Substitutions in a helical minibinder against a bacterial DUF1810 protein

An aspartate stands out in the binding site of this bacterial DUF1810 family protein, a negative charge on a helix face otherwise rich in leucine and isoleucine. Our starting binder, a 66-residue miniprotein, laid two helices across that face and the surface beside it.

Target sequence: MKPHSDSLERFIIAQEKESSYDLALRELCAGYKRSHWIWYILPQLRGLGRSSMSYQYGVADLYEAEAYLAHPVLGLRLIECVRAIFAHKDKSATQILGDLDAMKFRSCLTLFAAVAEPDSIFHEALAQFFESQPDPATLTQLDVALTPIIVWRREAQ

Starting binder: SRRLLRIIRWILRMVKAAMAGRAAKAGSPHHGRSRRRSEDDEEEDAQDAKMIRRLEEKIDIAKAEQ

Predicted structure:
Amino acid sequence: MKPHSDSLERFIIAQEKESSYDLALRELCAGYKRSHWIWYILPQLRGLGRSSMSYQYGVADLYEAEAYLAHPVLGLRLIECVRAIFAHKDKSATQILGDLDAMKFRSCLTLFAAVAEPDSIFHEALAQFFESQPDPATLTQLDVALTPIIVWRREAQ
Amino acid sequence: SRRLLRIIRWILRMVKAAMAGRAAKAGSPHHGRSRRRSEDDEEEDAQDAKMIRRLEEKIDIAKAEQ
Repeated sequence: MKPHSDSLERFIIAQEKESSYDLALRELCAGYKRSHWIWYILPQLRGLGRSSMSYQYGVADLYEAEAYLAHPVLGLRLIECVRAIFAHKDKSATQILGDLDAMKFRSCLTLFAAVAEPDSIFHEALAQFFESQPDPATLTQLDVALTPIIVWRREAQ
Repeated sequence: SRRLLRIIRWILRMVKAAMAGRAAKAGSPHHGRSRRRSEDDEEEDAQDAKMIRRLEEKIDIAKAEQ
């Protein structure tokens, strides 16, 4: 394990353990989350939570978010889970996930809408469940994270 | 670089839309409660305005790299 948990493998390991991806998908298809899998099934940007789970399964930066979505297993699983939630047109995110996990879902959608192609399922789910309003904390952290990337490019010239 | 600009532009659009949405709700005669601009609304607008300026600067820098 890398000391800073930068490998996408951590998500694969968590999702395979005790068939937790299959369990998560079944609960989402049923429209009611019952088990504890939010951190590694619907991940959010690192720094928004304070627990060891939120640090371990926090997406480190924009590059990892892009790599996650492009990953042949993780990206497809994420899309499948979000589509399963999206299918419940008559339920709120809170009814499906509970208050705290609905907020994590909004943060997850915000991160991946930022890096996905336009009009992705992440954009559609933000519209369906959150009035197309992204998570402000996630937007703030993305703006902060972009600063050193832009400064580095300028100085590299 | 085009991808980075697309991300920055999307964030900028979202922050601007959030500010516009708060302003529209504050002035709407059909809002369910009487809606006045609170200290929290003013703080959110101030934070969003700062973020908008930072994002616009990033766009200018990223465009100069193209």

All structures and outcomes here were predicted by a model, and none was measured. Each mutant was made from the baseline, the best design up to that point, and compared with it. Substitutions always refer to the binder.

The first mutant was K25N+L55A. The binder's K25 had no steady partner, while its L55 rested against that aspartate, the target's D143. Following these substitutions, the binder was predicted to bind far less tightly. It had no reliable docked position, so there were no new contacts to read. Trimming the leucine may have removed support from the second helix, but the two changes could not be separated.

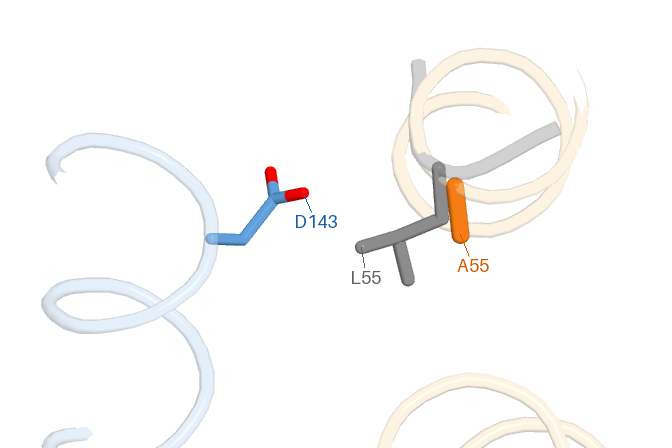
L55A beside the target's D143, with the old side chain in gray, the new one in orange and target residues in blue. In every panel, a dashed line is a polar contact in that particular model; the text counts only contacts that most of the models share.

I7E+I8V altered the first helix, where I7 lay against the target's L62 and A114, and I8 against its L146. This mutant was computed to bind much less readily, and again the model could not place it with confidence. Putting a carboxylate against nonpolar side chains is usually costly, which makes I7E the natural suspect, though the shorter valine may have contributed.

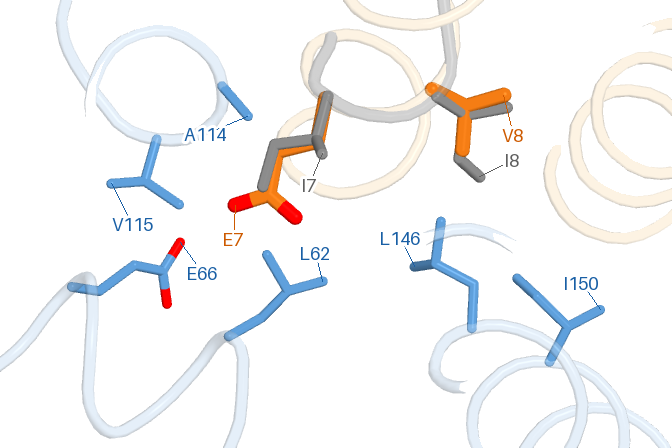
I7E+I8V laid onto the earlier design's pose, with the target's L62, A114, V115 and L146.

In R6E+E65K, the outgoing R6 only grazed the target's V115 to P118, whereas E65 packed against its R153 and Q157 and hydrogen-bonded to the latter. The mutant's predicted affinity was lower than the baseline's. E6 found no steady partner, and K65 kept only the contact with R153, although the binder's R3 picked up the target's V115. Both charge reversals looked unfavorable, since one brought an acid near the target's E117 and the other a base near its R153 and R154.

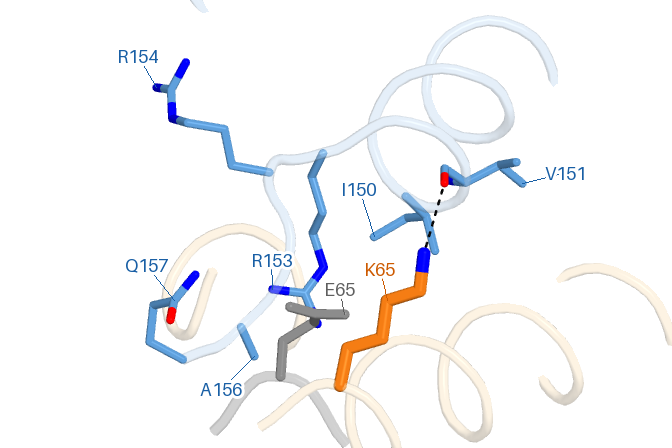
E65K with the target's R153, R154 and Q157.

I8T+E65L revisited the isoleucine on the target's L146 and the glutamate on its R153 and Q157. Set against the baseline, the modelled result was roughly a tie. T8 hardly reached the target, and the binder's L4 lost the target's L146 and I150. L65 gave up the hydrogen bond but lay along R153, R154 and Q157, whose side chains offer carbon stems to pack against. A gain at one end may have offset a loss at the other, or both may have been small.

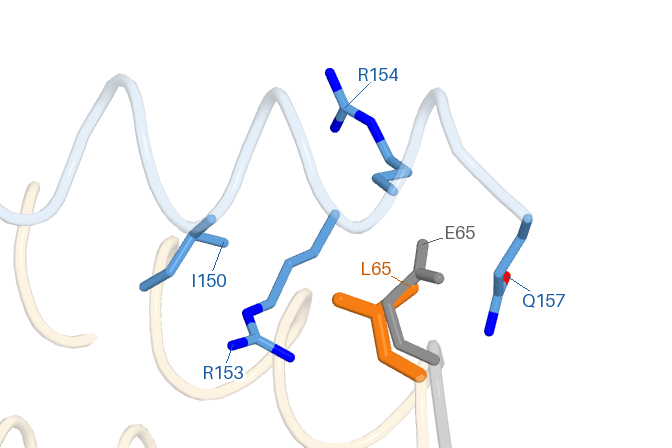
E65L with the target's I150, R153, R154 and Q157.

W10N+E65L combined the same leucine with removal of a tryptophan that covered the target's T110, A113, A114, H123 and P134. The result was a tighter predicted binder, and it became the baseline. N10 hydrogen-bonded to the target's backbone at A113, A114 and A116, where a helix ends and a small amide can reach exposed backbone groups. L65 packed as it had before. The first helix also shifted its contacts, with I7 moving onto the target's V115, I11 reaching A114 and M14 reaching T110. Losing the bulky ring may have let it settle better, although neither substitution was tested alone.

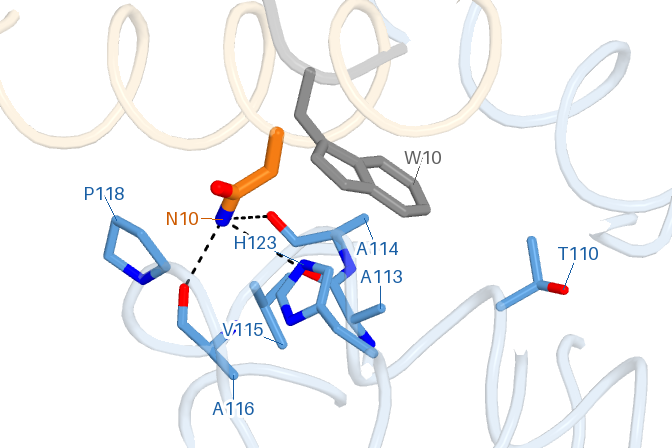
W10N with the target's T110, A113, A114, A116 and H123.

K25Y+R54E replaced residues that both made salt bridges in this baseline, K25 to the target's E131 and R54 to its D143. With these changes, affinity was expected to decrease. Y25 only brushed E131, and E54 put its negative charge close to D143. Lost attraction and added repulsion were a plausible explanation, and the baseline stayed.

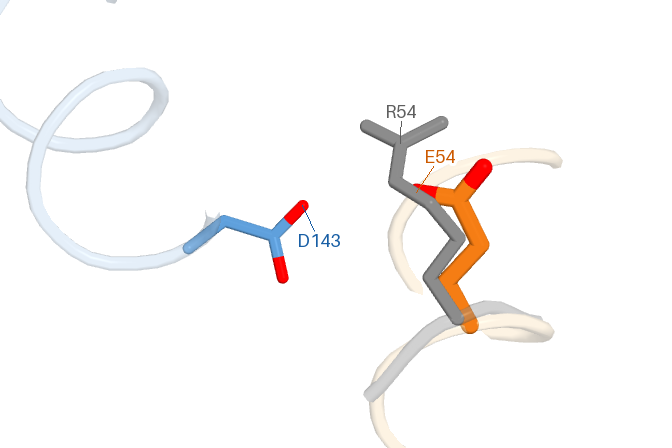
R54E beside the target's D143.

I8W+I11L changed the nonpolar middle of the first helix, where I8 touched the target's L146 and I11 its A114 and L142. The mutant was predicted to bind far less tightly. W8 and L11 kept those same partners, but the binder's L65 lost the target's R153, R154 and Q157. Perhaps the tryptophan was too large and displaced the end of the second helix, though the local contacts did not show why the penalty was so large.

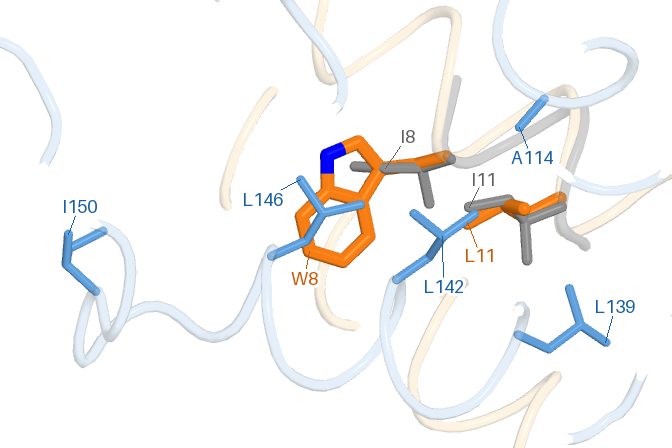
I8W+I11L with the target's A114, L139, L142, L146 and I150.

I11F+L65W put aromatic rings in place of I11, on the target's A114 and L142, and L65, on its R153, R154 and Q157. Computed binding was much poorer. F11 left A114 and lay against L139, L142 and D143, while W65 lost R153. The rigid rings may have fitted badly, but either could have been responsible.

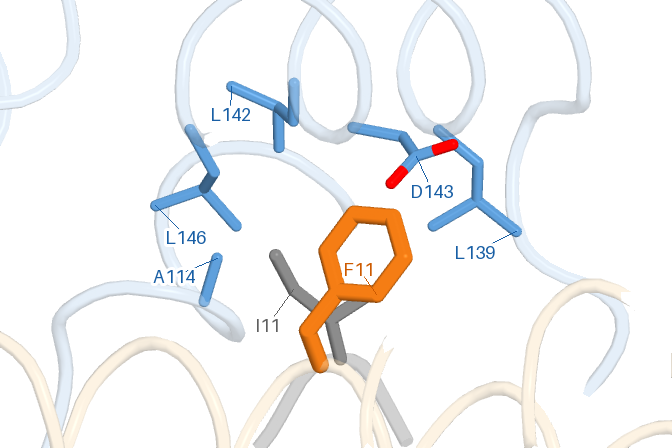
I11F with the target's A114, L139, L142, D143 and L146.

I11M+A62L changed I11 again, together with a binder alanine that had no steady contact. Affinity, as modelled, was higher than the baseline's, and both substitutions were carried forward. M11 stretched across the target's L139, L142, D143 and L146. The binder's new L62 met the target's I150, and its L4 regained R153. An unbranched, flexible methionine may follow this surface better than isoleucine, leucine or phenylalanine, while the leucine at 62 supplied packing that alanine could not. How the gain was divided between them remained unknown.

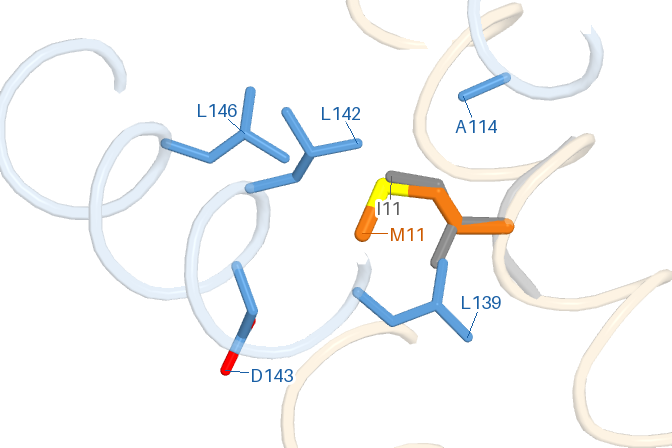
I11M with the target's L139, L142, D143 and L146.

A18L+Q47R was built on this new baseline. A18 touched the target's Q133 and hydrogen-bonded to it through the binder's backbone, and Q47 had no steady partner. The predicted comparison came out about even. L18 spread over the target's Q133, P134 and P136, and R47 also reached P136, but the hydrogen bond from the binder's R22 to Q133 disappeared. The added contacts seemed to buy no more than was lost, so the mutant was not kept.

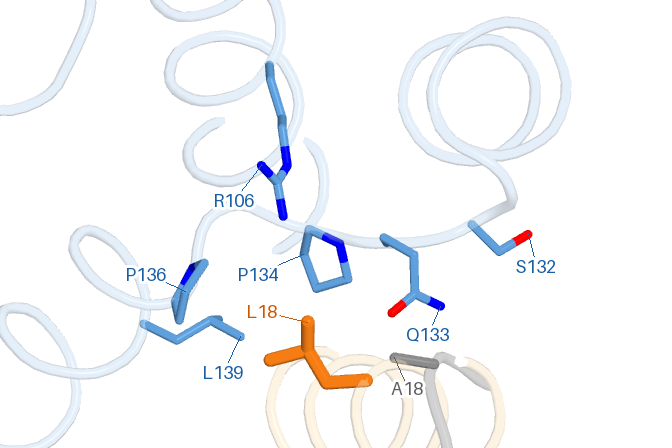
A18L with the target's Q133, P134 and P136.

N10L+K25R replaced the asparagine bonded to the target's backbone and the lysine paired with its E131. The resulting binder was predicted to be about as tight as the baseline, which stayed. L10 packed against the target's A114 and P118, R25 preserved the salt bridge, and the binder's R6 took up a hydrogen bond to the backbone of A116. The asparagine's hydrogen bonds were evidently replaceable here. Being smaller than tryptophan may matter more at position 10 than being polar.

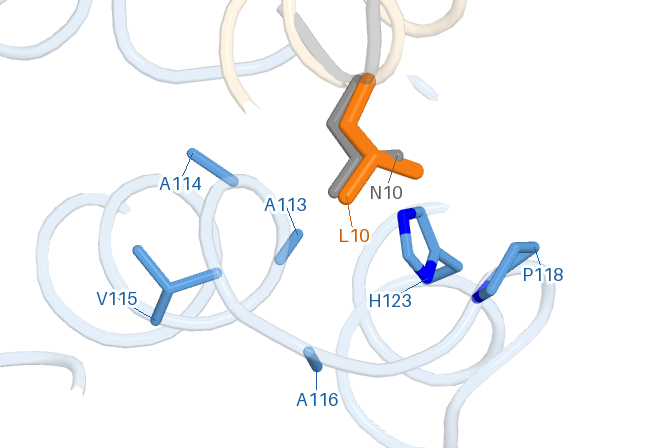
N10L with the target's A113, A114, A116 and P118.

In R22Y+L55A, the outgoing R22 hydrogen-bonded to the target's Q133, and L55 by now made only marginal contact with D143. Expected affinity fell steeply. Y22 kept a hydrogen bond to Q133 and packed against it too, while A55 had no steady contact, so the interface explained little. L55A had now appeared in two heavily penalized mutants with different companions, suggesting that the leucine might help hold the binder's own helices together.

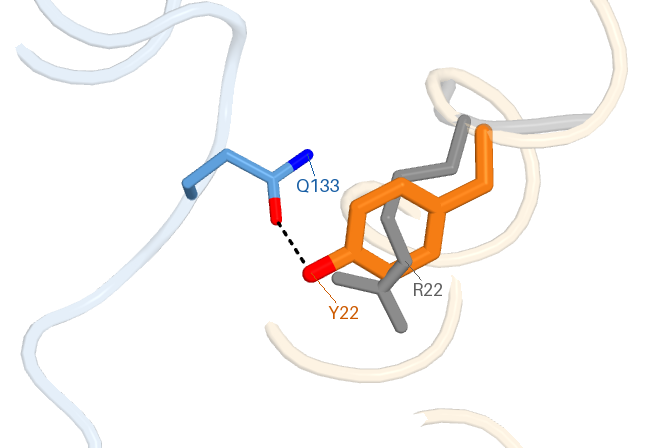
R22Y beside the target's Q133.

A18N+L55H changed the alanine on the target's Q133 and that same leucine near D143. The binder was again predicted to bind far less tightly. N18 touched Q133 and P134, and H55 hydrogen-bonded to D143, while the binder's M51 lost D143 and its R22 lost the bond to Q133. That last bond had also gone in A18L+Q47R without evident cost, so I leaned toward the loss of a nonpolar residue at 55, without excluding the polar one at 18.

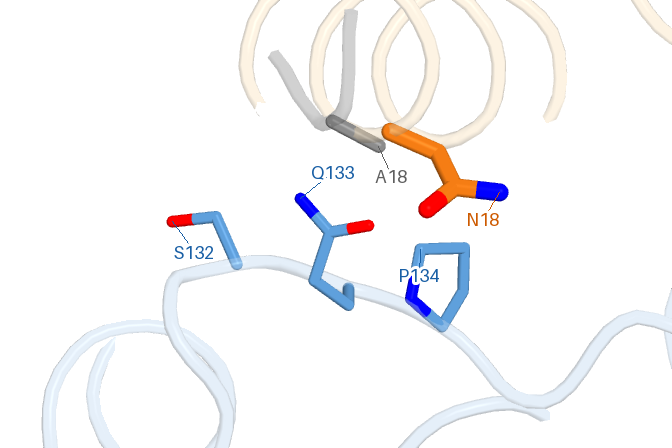
A18N with the target's S132, Q133 and P134.

A18H+L55K replaced the same pair, again beside the target's Q133 and D143. This mutant was also computed to bind much less readily. H18 lay against Q133 and P134, and K55 formed a salt bridge with D143, but the same M51 and R22 contacts were lost. A well-matched charge did not rescue the design, which fitted the idea that position 55 served mainly in the binder's own packing.

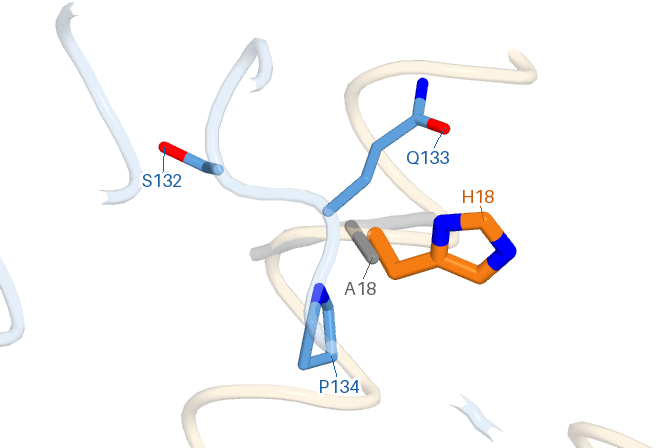
A18H with the target's S132, Q133 and P134.

R13Y+A17L exchanged an arginine salt-bridged to the target's D119 and an alanine just within reach of its S132. Predicted affinity was much the same as the baseline's, and neither substitution was kept. Y13 packed against the target's H123 and L17 against S132. This edge of the site appeared to accept packing in place of a charge pair, with no net benefit.

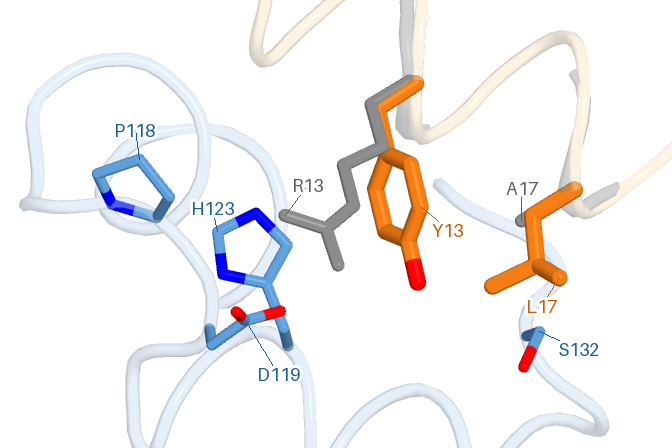
R13Y+A17L with the target's D119, H123 and S132.

M14F+L62F enlarged the binder's M14, which sat among the target's T110, A113, A114, L126 and P134, and the binder's L62, on the target's I150. The prediction favored the baseline by a wide margin. F14 traded L126 for L139, and F62 added R153, but the binder's L4 lost R153 and its N10 lost the hydrogen bond to A113. One or both rings probably crowded a surface that was already well filled.

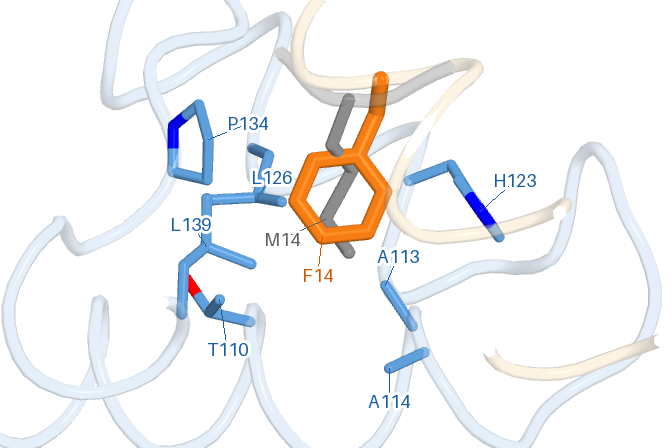
M14F with the target's T110, A113, A114, L126, P134 and L139.

R3A+L65M removed a salt bridge to the target's E66 and changed the leucine along its R153, R154 and Q157. The product was modelled as about as tight a binder as the baseline, which was retained. A3 scarcely reached E66, and M65 kept the leucine's partners. The salt bridge seemed dispensable, at least in this pairing, and methionine an adequate stand-in for leucine.

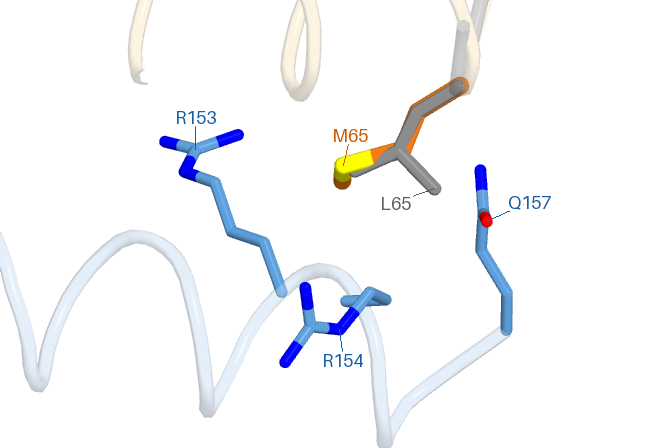
L65M with the target's R153, R154 and Q157.

The best design overall was the baseline established by I11M+A62L, carrying W10N+I11M+A62L+E65L relative to the start. It was predicted to bind better than the starting binder, and its interface was modelled with confidence.

Final binder: SRRLLRIIRNMLRMVKAAMAGRAAKAGSPHHGRSRRRSEDDEEEDAQDAKMIRRLEEKIDILKALQ

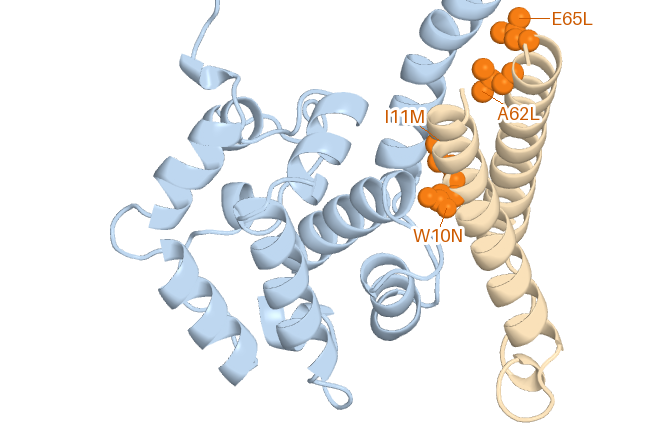
The final complex, with the target in pale blue, the binder in pale orange and the side chains that differ from the start as orange spheres.

Taken together, and allowing that substitutions always came in pairs, the predictions favored a nonpolar center of moderate bulk. On the binder's first helix, that meant I7 against the target's L62, A114 and V115, M11 across its L139 to L146 helix face, and M14 between its T110 and P134, with asparagine or leucine at position 10. On the second helix, they favored leucine at 62 against the target's I150, and leucine or methionine at 65 along its R153, R154 and Q157. The binder's L55 looked worth keeping despite its slight contact, since every mutant that replaced it fared far worse.

Around that center, the favored designs kept the binder's R54 and K58 paired with the target's D143 and a basic residue at 25 facing its E131, whereas the salt bridges from the binder's R3 and R13 appeared negotiable. The predictions argued against aromatic rings at binder positions 8, 11, 14, 62 and 65, an acid at 7, and any charge placed beside a like charge on the target.